# Nanobody variants against the RelE toxin

The target is the addiction module toxin RelE from Pseudomonas.

Target sequence: MSDIYIRYTDLAQSSLEDQVEHLSLYQDFTQAMLRVSNLIDTIQDKLLSAPLGYPISPQLSDLGVLHYRELNTDGYRVFYEIVEADNAIVVKLVLGSKQSVESALIRYCLLQPI

Starting nanobody, numbered sequentially along its chain: QVQLVESGGGLVQPGGSLRLSCAASGFTFDDSHILGMGWFRQAPGQGLEAVAAISLLLNVKYYADSVKGRFTISRDNSKNTLYLQMNSLRAEDTAVYYCAANRRFDPGDPGVFDYWGQGTLVTVSS

Here is the predicted structure of the unmutated complex.
């Protein structure tokens, strides 16, 4: 078995930076940064241990975005896919549990490839 | 085989500036294999002290209080190189400076960093 690895898209990076910014409104920047860094560690651990272990996202499927899986952890929803050609897990977007998926797709996916 | 090679150390007068470089190989800054990098220092007879760190994924920077406002960590993805710009240097900044990398980002704890360079000596002296 080839070594599978995780890659983050520019959109996923932007969404994680937005989580740091959001948390920084309510707590120290260092604490906000560490919270999101711990989330990233959890994403790494869970996805590398079980790449196919999480369901296809019904919310994204309803909006016409197919093939993405959804990991729910630590109060966040992590949207990802497996790209077999690259032997890679590709994290596409990370949202908080209270963020609207539709609103987030409008915010981040005005540049969405079809 | 992650490798880190520091350069740019030397002798400088108080108030002067130096820029340290850390050339990385065995990974790229955007391939998500290494998520944290940083600079640590060790003065003679002292333990390792965290100086500055960067999350390669979040592009978020951390600085020790003793260097905040004087030092700047940065990177150049095209050269696969981490930098530490050190301004307003003081005698107490004299130390061996190490570049370090980790699969996770934990900016304050040298014990969790997996990969280390050989170090470069910075001497701040009149």
């Amino acid at each position: 078995m080839s070594d599978i690895y995780i890659r983050y898209t520019d959109l996923a990076q932007s969404s994680l930076e937005d989580q740091v910014e959001h948390l920084s409104l309510y707590q120290d920047f260092t604490q906000a940064m560490l919270r999101v860094s711990n989330l990233i560690d959890t994403i790494q651990d869970k996805l590398l241990s079980a790449p196919l272990g999480y369901p296809i996202s019904p919310q994204l499927s309803d909006l016409g975005v197919l093939h993405y899986r959804e990991l729910n952890t630590d109060g966040y929803r992590v949207f990802y896919e497996i790209v077999e050609a690259d032997n890679a897990i590709v994290v596409k977007l990370v949202l908080g549990s209270k963020q609207s998926v539709e609103s987030a797709l409008i915010r981040y996916c005005l540049l969405q490839p079809i | 085989q992650v490798q880190l090679v520091e350069s740019g150390g030397g002798l400088v007068q108080p108030g002067g500036s130096l820029r340290l470089s850390c050339a990385a190989s065995g990974f790229t800054f955007d391939d998500s294999h290494i998520l944290g990098m940083g600079w640590f220092r060790q003065a003679p007879g002292q333990g390792l002290e965290a100086v500055a760190a960067i999350s390669l994924l979040l592009n978020v920077k951390y600085y020790a209080d003793s260097v905040k406002g004087r030092f700047t960590i940065s990177r150049d993805n095209s050269k696969n190189t981490l930098y530490l710009q050190m301004n307003s240097l003081r005698a107490e900044d004299t130390a061996v400076y190490y570049c370090a990398a980790n699969r996770r980002f934990d900016p304050g704890d040298p014990g969790v960093f997996d990969y280390w360079g050989q170090g470069t000596l910075v001497t701040v002296s009149s």

All structures and outcomes here are computed predictions, not laboratory measurements.

## 1. F105L

Binder F105, in CDR3, packs against M33 on a target helix. When F105L is modeled, the complex is strongly destabilized relative to the start. No reliable binding pose emerges, suggesting that leucine cannot replace the broad aromatic ring.

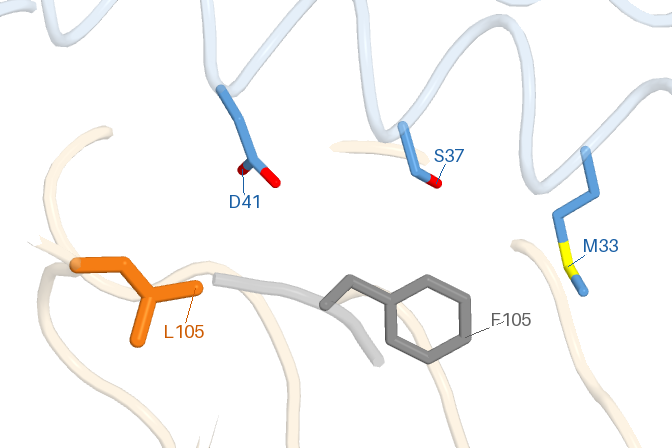
F105L is overlaid on the earlier pose, with the old side chain gray, the new one orange and target M33, S37 and D41 blue. Dashes in these pictures mark polar contacts in a single prediction; the discussion ignores those that don't recur across predictions.

## 2. F105M

F105M swaps the same ring on target M33 for a flexible chain. The mutation reduces predicted binding, and the start remains the running best. The pose is again uncertain, so hydrophobicity alone seems insufficient here.

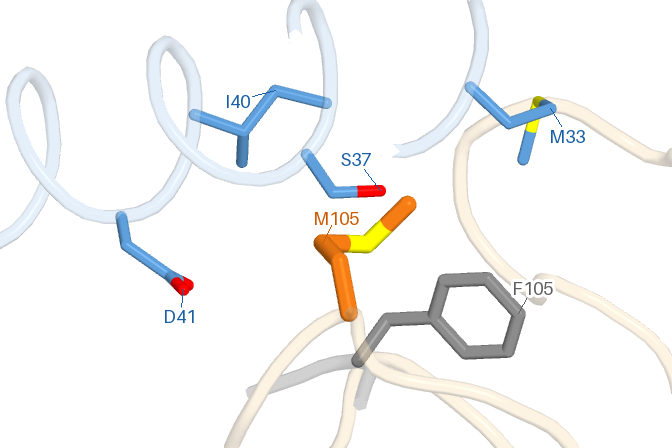
F105M is shown with target M33, S37, I40 and D41.

## 3. V60L

Binder V60, in CDR2, touches target F29 and M33. V60L appears to improve predicted binding greatly and becomes the running best. Leucine keeps target M33 and trades F29 for V20, probably through its longer reach. Binder S32 and L58 gain contacts, while R104 loses its salt bridge to target D45 and P107 leaves target L34.

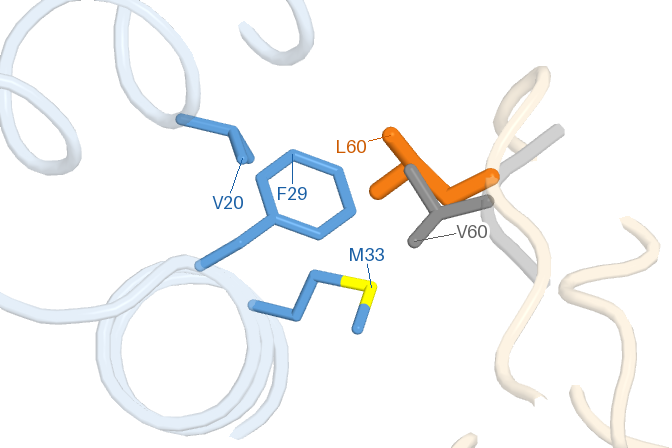
V60L is shown with target V20, F29 and M33.

## 4. R104Y

In the running best, CDR3 residue R104 hydrogen-bonds to target N38. With R104Y, the modeled complex is less stable. Tyrosine packs against target D41 and Q44 and bonds to D45, which apparently does not repay losing the N38 bond and a positive charge near acidic residues.

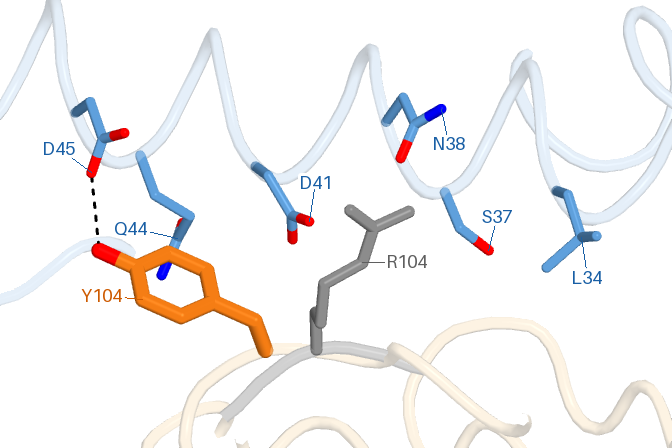
R104Y is shown with target N38, D41, Q44 and D45.

## 5. L57F

Binder L57, in CDR2, sits against target Y8, Q13 and I40. L57F sharply reduces predicted binding. The nanobody has no dependable placement, possibly because the ring is too bulky for this junction of strand and helices.

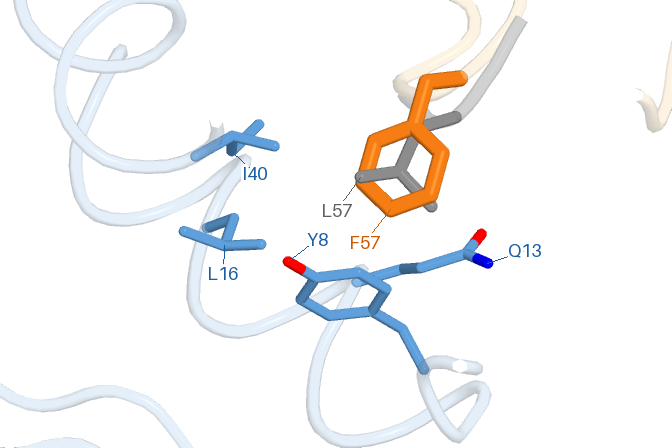
L57F is shown with target Y8, Q13, L16 and I40.

## 6. L58Y

Neighboring binder L58 contacts target Q13, L16, E17 and I40. L58Y appears to impair predicted binding severely. No trustworthy pose results, and a large ring with a polar tip may fit poorly between these helices.

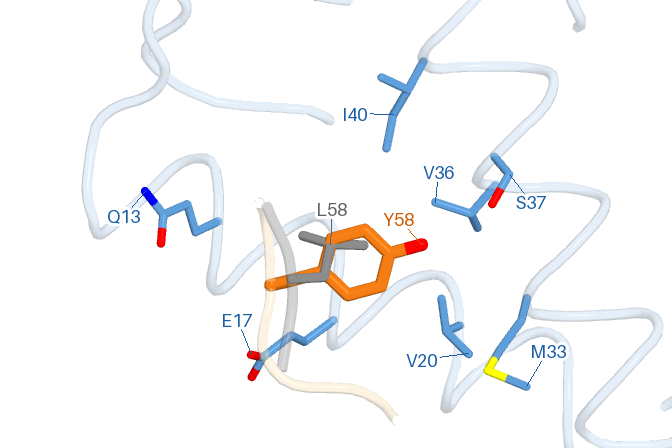
L58Y is shown with target Q13, E17, V20, V36 and I40.

## 7. L58E

L58E puts a carboxylate where the same leucine meets target L16, E17 and I40. When it is modeled, the complex is greatly destabilized. Its geometry is unresolved, but burying a negative charge near target E17 is a plausible cost. Both replacements point to a need for leucine's nonpolar shape.

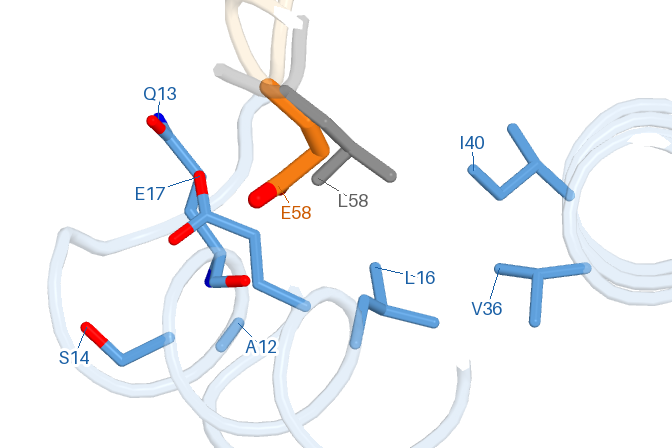
L58E is overlaid on the earlier pose beside target Q13, L16, E17 and I40.

## 8. K61I

Binder K61, in CDR2, only grazes target F29 and M33. The effect of K61I is to reduce predicted binding. Isoleucine makes marginal contact with target M33, and the contacts do not explain the decline.

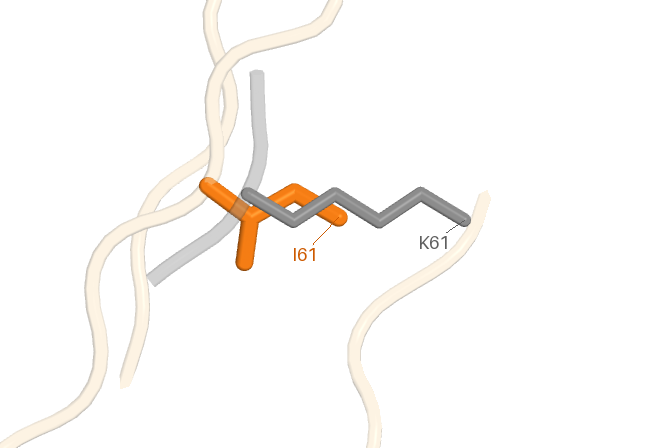
K61I is shown with no target residue close enough to draw.

## 9. N59G

Binder N59, in CDR2, hydrogen-bonds through its backbone to target E17. N59G appears to weaken binding in the prediction. Glycine holds no consistent contact, and binder L58 loses target Q13 and E17, although binder R104 regains its salt bridge to target D45. Added flexibility may loosen the loop.

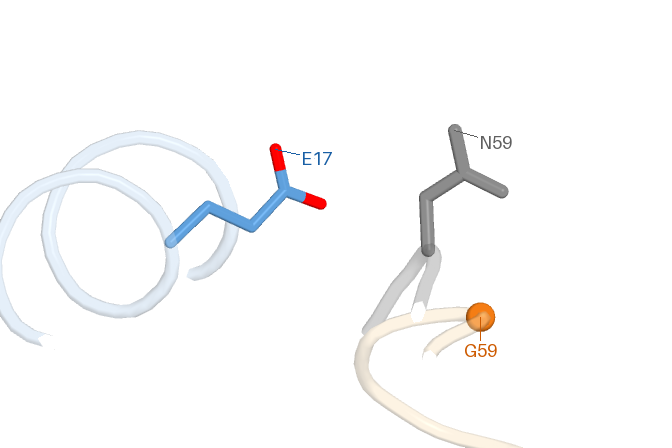
N59G is shown with target E17.

## 10. N59R

N59R places a long, positive side chain on the residue whose backbone bonds to target E17. The modeled complex is destabilized. Arginine rests on target Q13 without the E17 bond. Despite gains elsewhere, binder L58 again loses target Q13 and E17, and F105 loses its backbone bond to target S37. Asparagine may support a loop shape that neither replacement preserves.

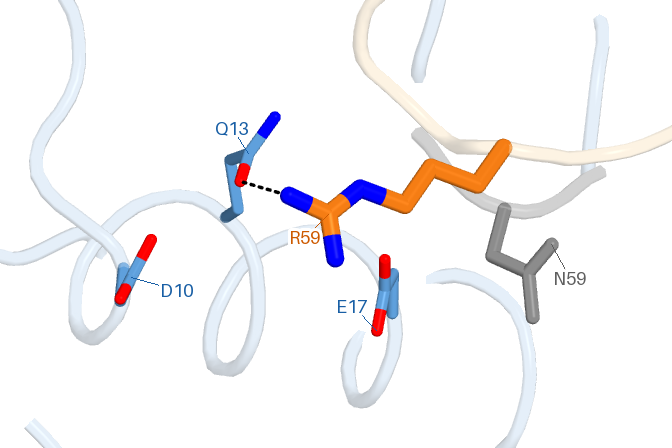
N59R is shown with target D10, Q13 and E17.

## 11. L60T

Binder L60 packs against target V20 and M33. L60T lowers predicted affinity. Threonine, like valine, touches target F29 and M33 but misses V20. Binder L58 picks up target V20 while losing Q13 and E17, and the bond from binder N59 disappears. A short, polar residue probably seats CDR2 less well.

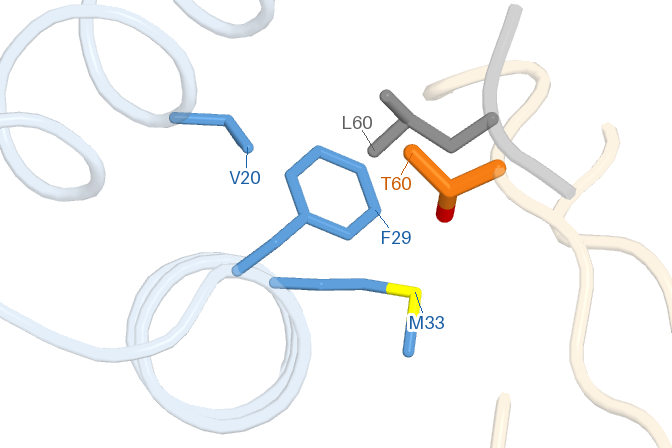
L60T is shown with target V20, F29 and M33.

## 12. S32N

Binder S32, in CDR1, hydrogen-bonds to the backbone of target I6 and, through its own backbone, to target Q44. S32N appears to improve predicted binding and joins V60L in the running best. Asparagine keeps both bonds and adds packing against target Y8, while binder P107 gains target M33. The slightly larger polar group likely fits the strand more closely.

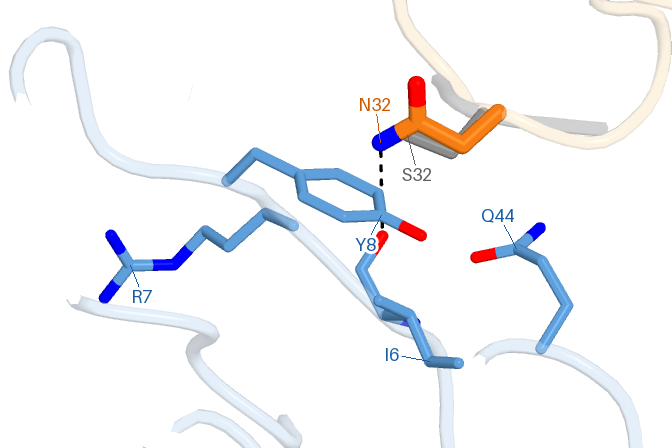
S32N is shown with target I6, R7, Y8 and Q44.

## 13. P107Y

Binder P107, in CDR3, now rests on target M33. When P107Y is modeled, the complex loses stability. Tyrosine contacts target T30 and L34, but binder N59 and F105 lose their backbone bonds and L58 leaves target Q13. Compact, rigid proline may help keep the loops aligned.

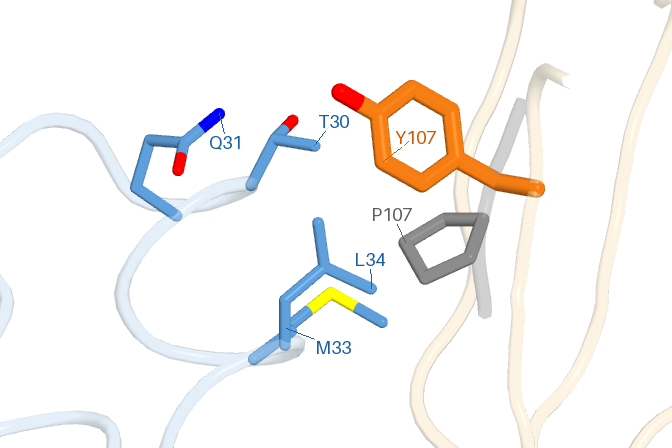
P107Y is shown with target T30, Q31, M33 and L34.

## 14. R104K

Binder R104 now hydrogen-bonds to target N38, and both packs and forms a salt bridge with target D41. R104K boosts predicted binding and is carried into the running best. Lysine keeps the N38 bond and lies against target S37 and D41, while binder R103 takes over the salt bridge. Binder F105 gains packing against target S37, and P107 moves from target M33 to T30. The slimmer cation may let CDR3 settle against the helix.

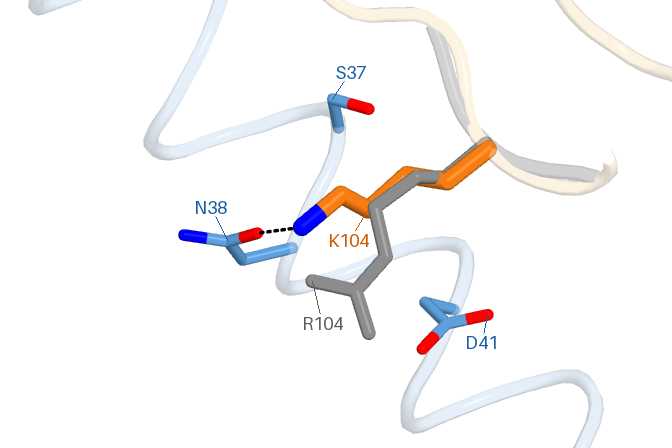
R104K is shown with target S37, N38 and D41.

## 15. L60Y

L60Y introduces a ring where binder L60 touches target V20 and M33. It appears to impair predicted binding. Tyrosine contacts target F29 and M33, and binder L58, F105 and P107 lose some packing. Valine, threonine and tyrosine all miss target V20, suggesting that shape matters more than size.

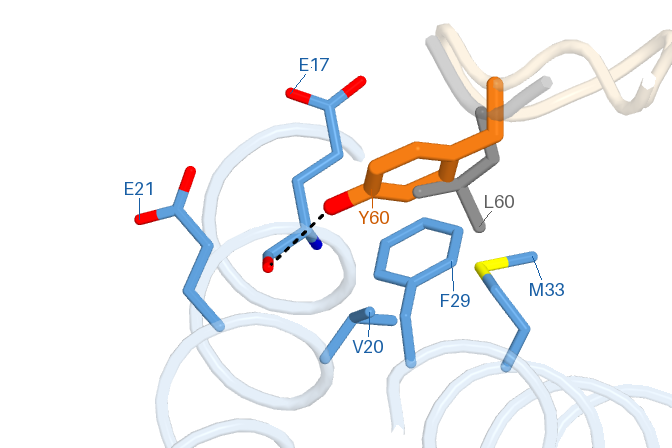
L60Y is shown with target V20, F29 and M33.

## 16. N32W

Binder N32 bonds to target I6 and Q44 and leans on Y8. With N32W, the modeled complex is strongly destabilized. Tryptophan packs against target R7 and Y8 but makes neither hydrogen bond, and binder L58, N59 and R103 also lose contacts. Bulk apparently cannot replace the polar anchoring.

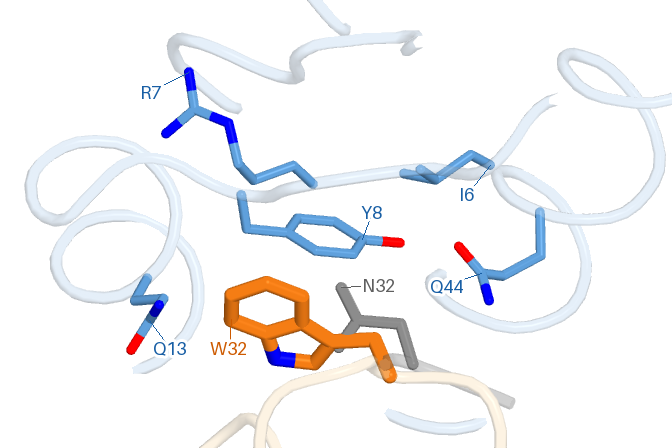
N32W is shown with target I6, R7, Y8, Q13 and Q44.

## The resulting design and the target's preferences

The best design overall is S32N/V60L/R104K, which has a confidently modeled interface and is predicted to bind far better than the start.

Final sequence: QVQLVESGGGLVQPGGSLRLSCAASGFTFDDNHILGMGWFRQAPGQGLEAVAAISLLLNLKYYADSVKGRFTISRDNSKNTLYLQMNSLRAEDTAVYYCAANRKFDPGDPGVFDYWGQGTLVTVSS

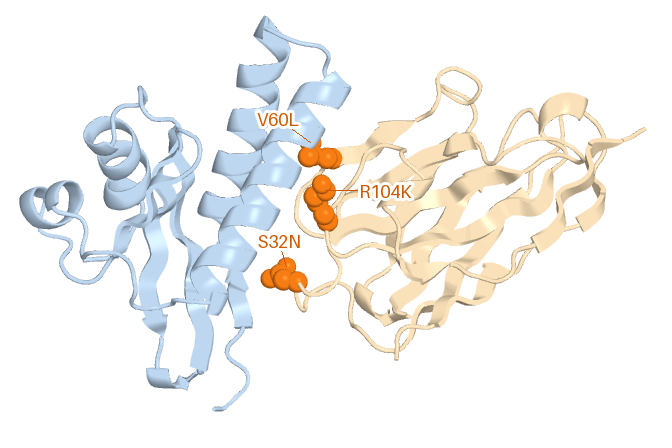
The whole final complex shows the target in pale blue, the binder in pale orange and the S32N/V60L/R104K side chains as orange spheres.

The predictions favor a hydrophobic core of CDR2 leucines: L57 against target Y8, Q13 and I40, L58 against target Q13, L16, E17 and I40, and L60 across target V20 and M33. In CDR3, they favor aromatic F105 on target M33 and S37, with compact P107 beside target T30 and L34.

Around this core, the preferred residues are polar. Binder N32 links target I6 and Q44, and binder N59 presents its backbone to target E17. Positive side chains suit the acidic end of the helix, where binder K104 bonds to target N38 and binder R103 pairs with target D41 and D45. Lysine is also preferred to isoleucine at binder position 61, for unclear reasons.

The predictions disfavor the aromatic replacements tried at binder positions 32, 57, 58, 60, 104 and 107, as well as a negative charge at 58, glycine or arginine at 59, short side chains at 60 and loss of the ring at 105. Overall, they reward conservative changes that refine the fit while preserving the interface's hydrogen bonds.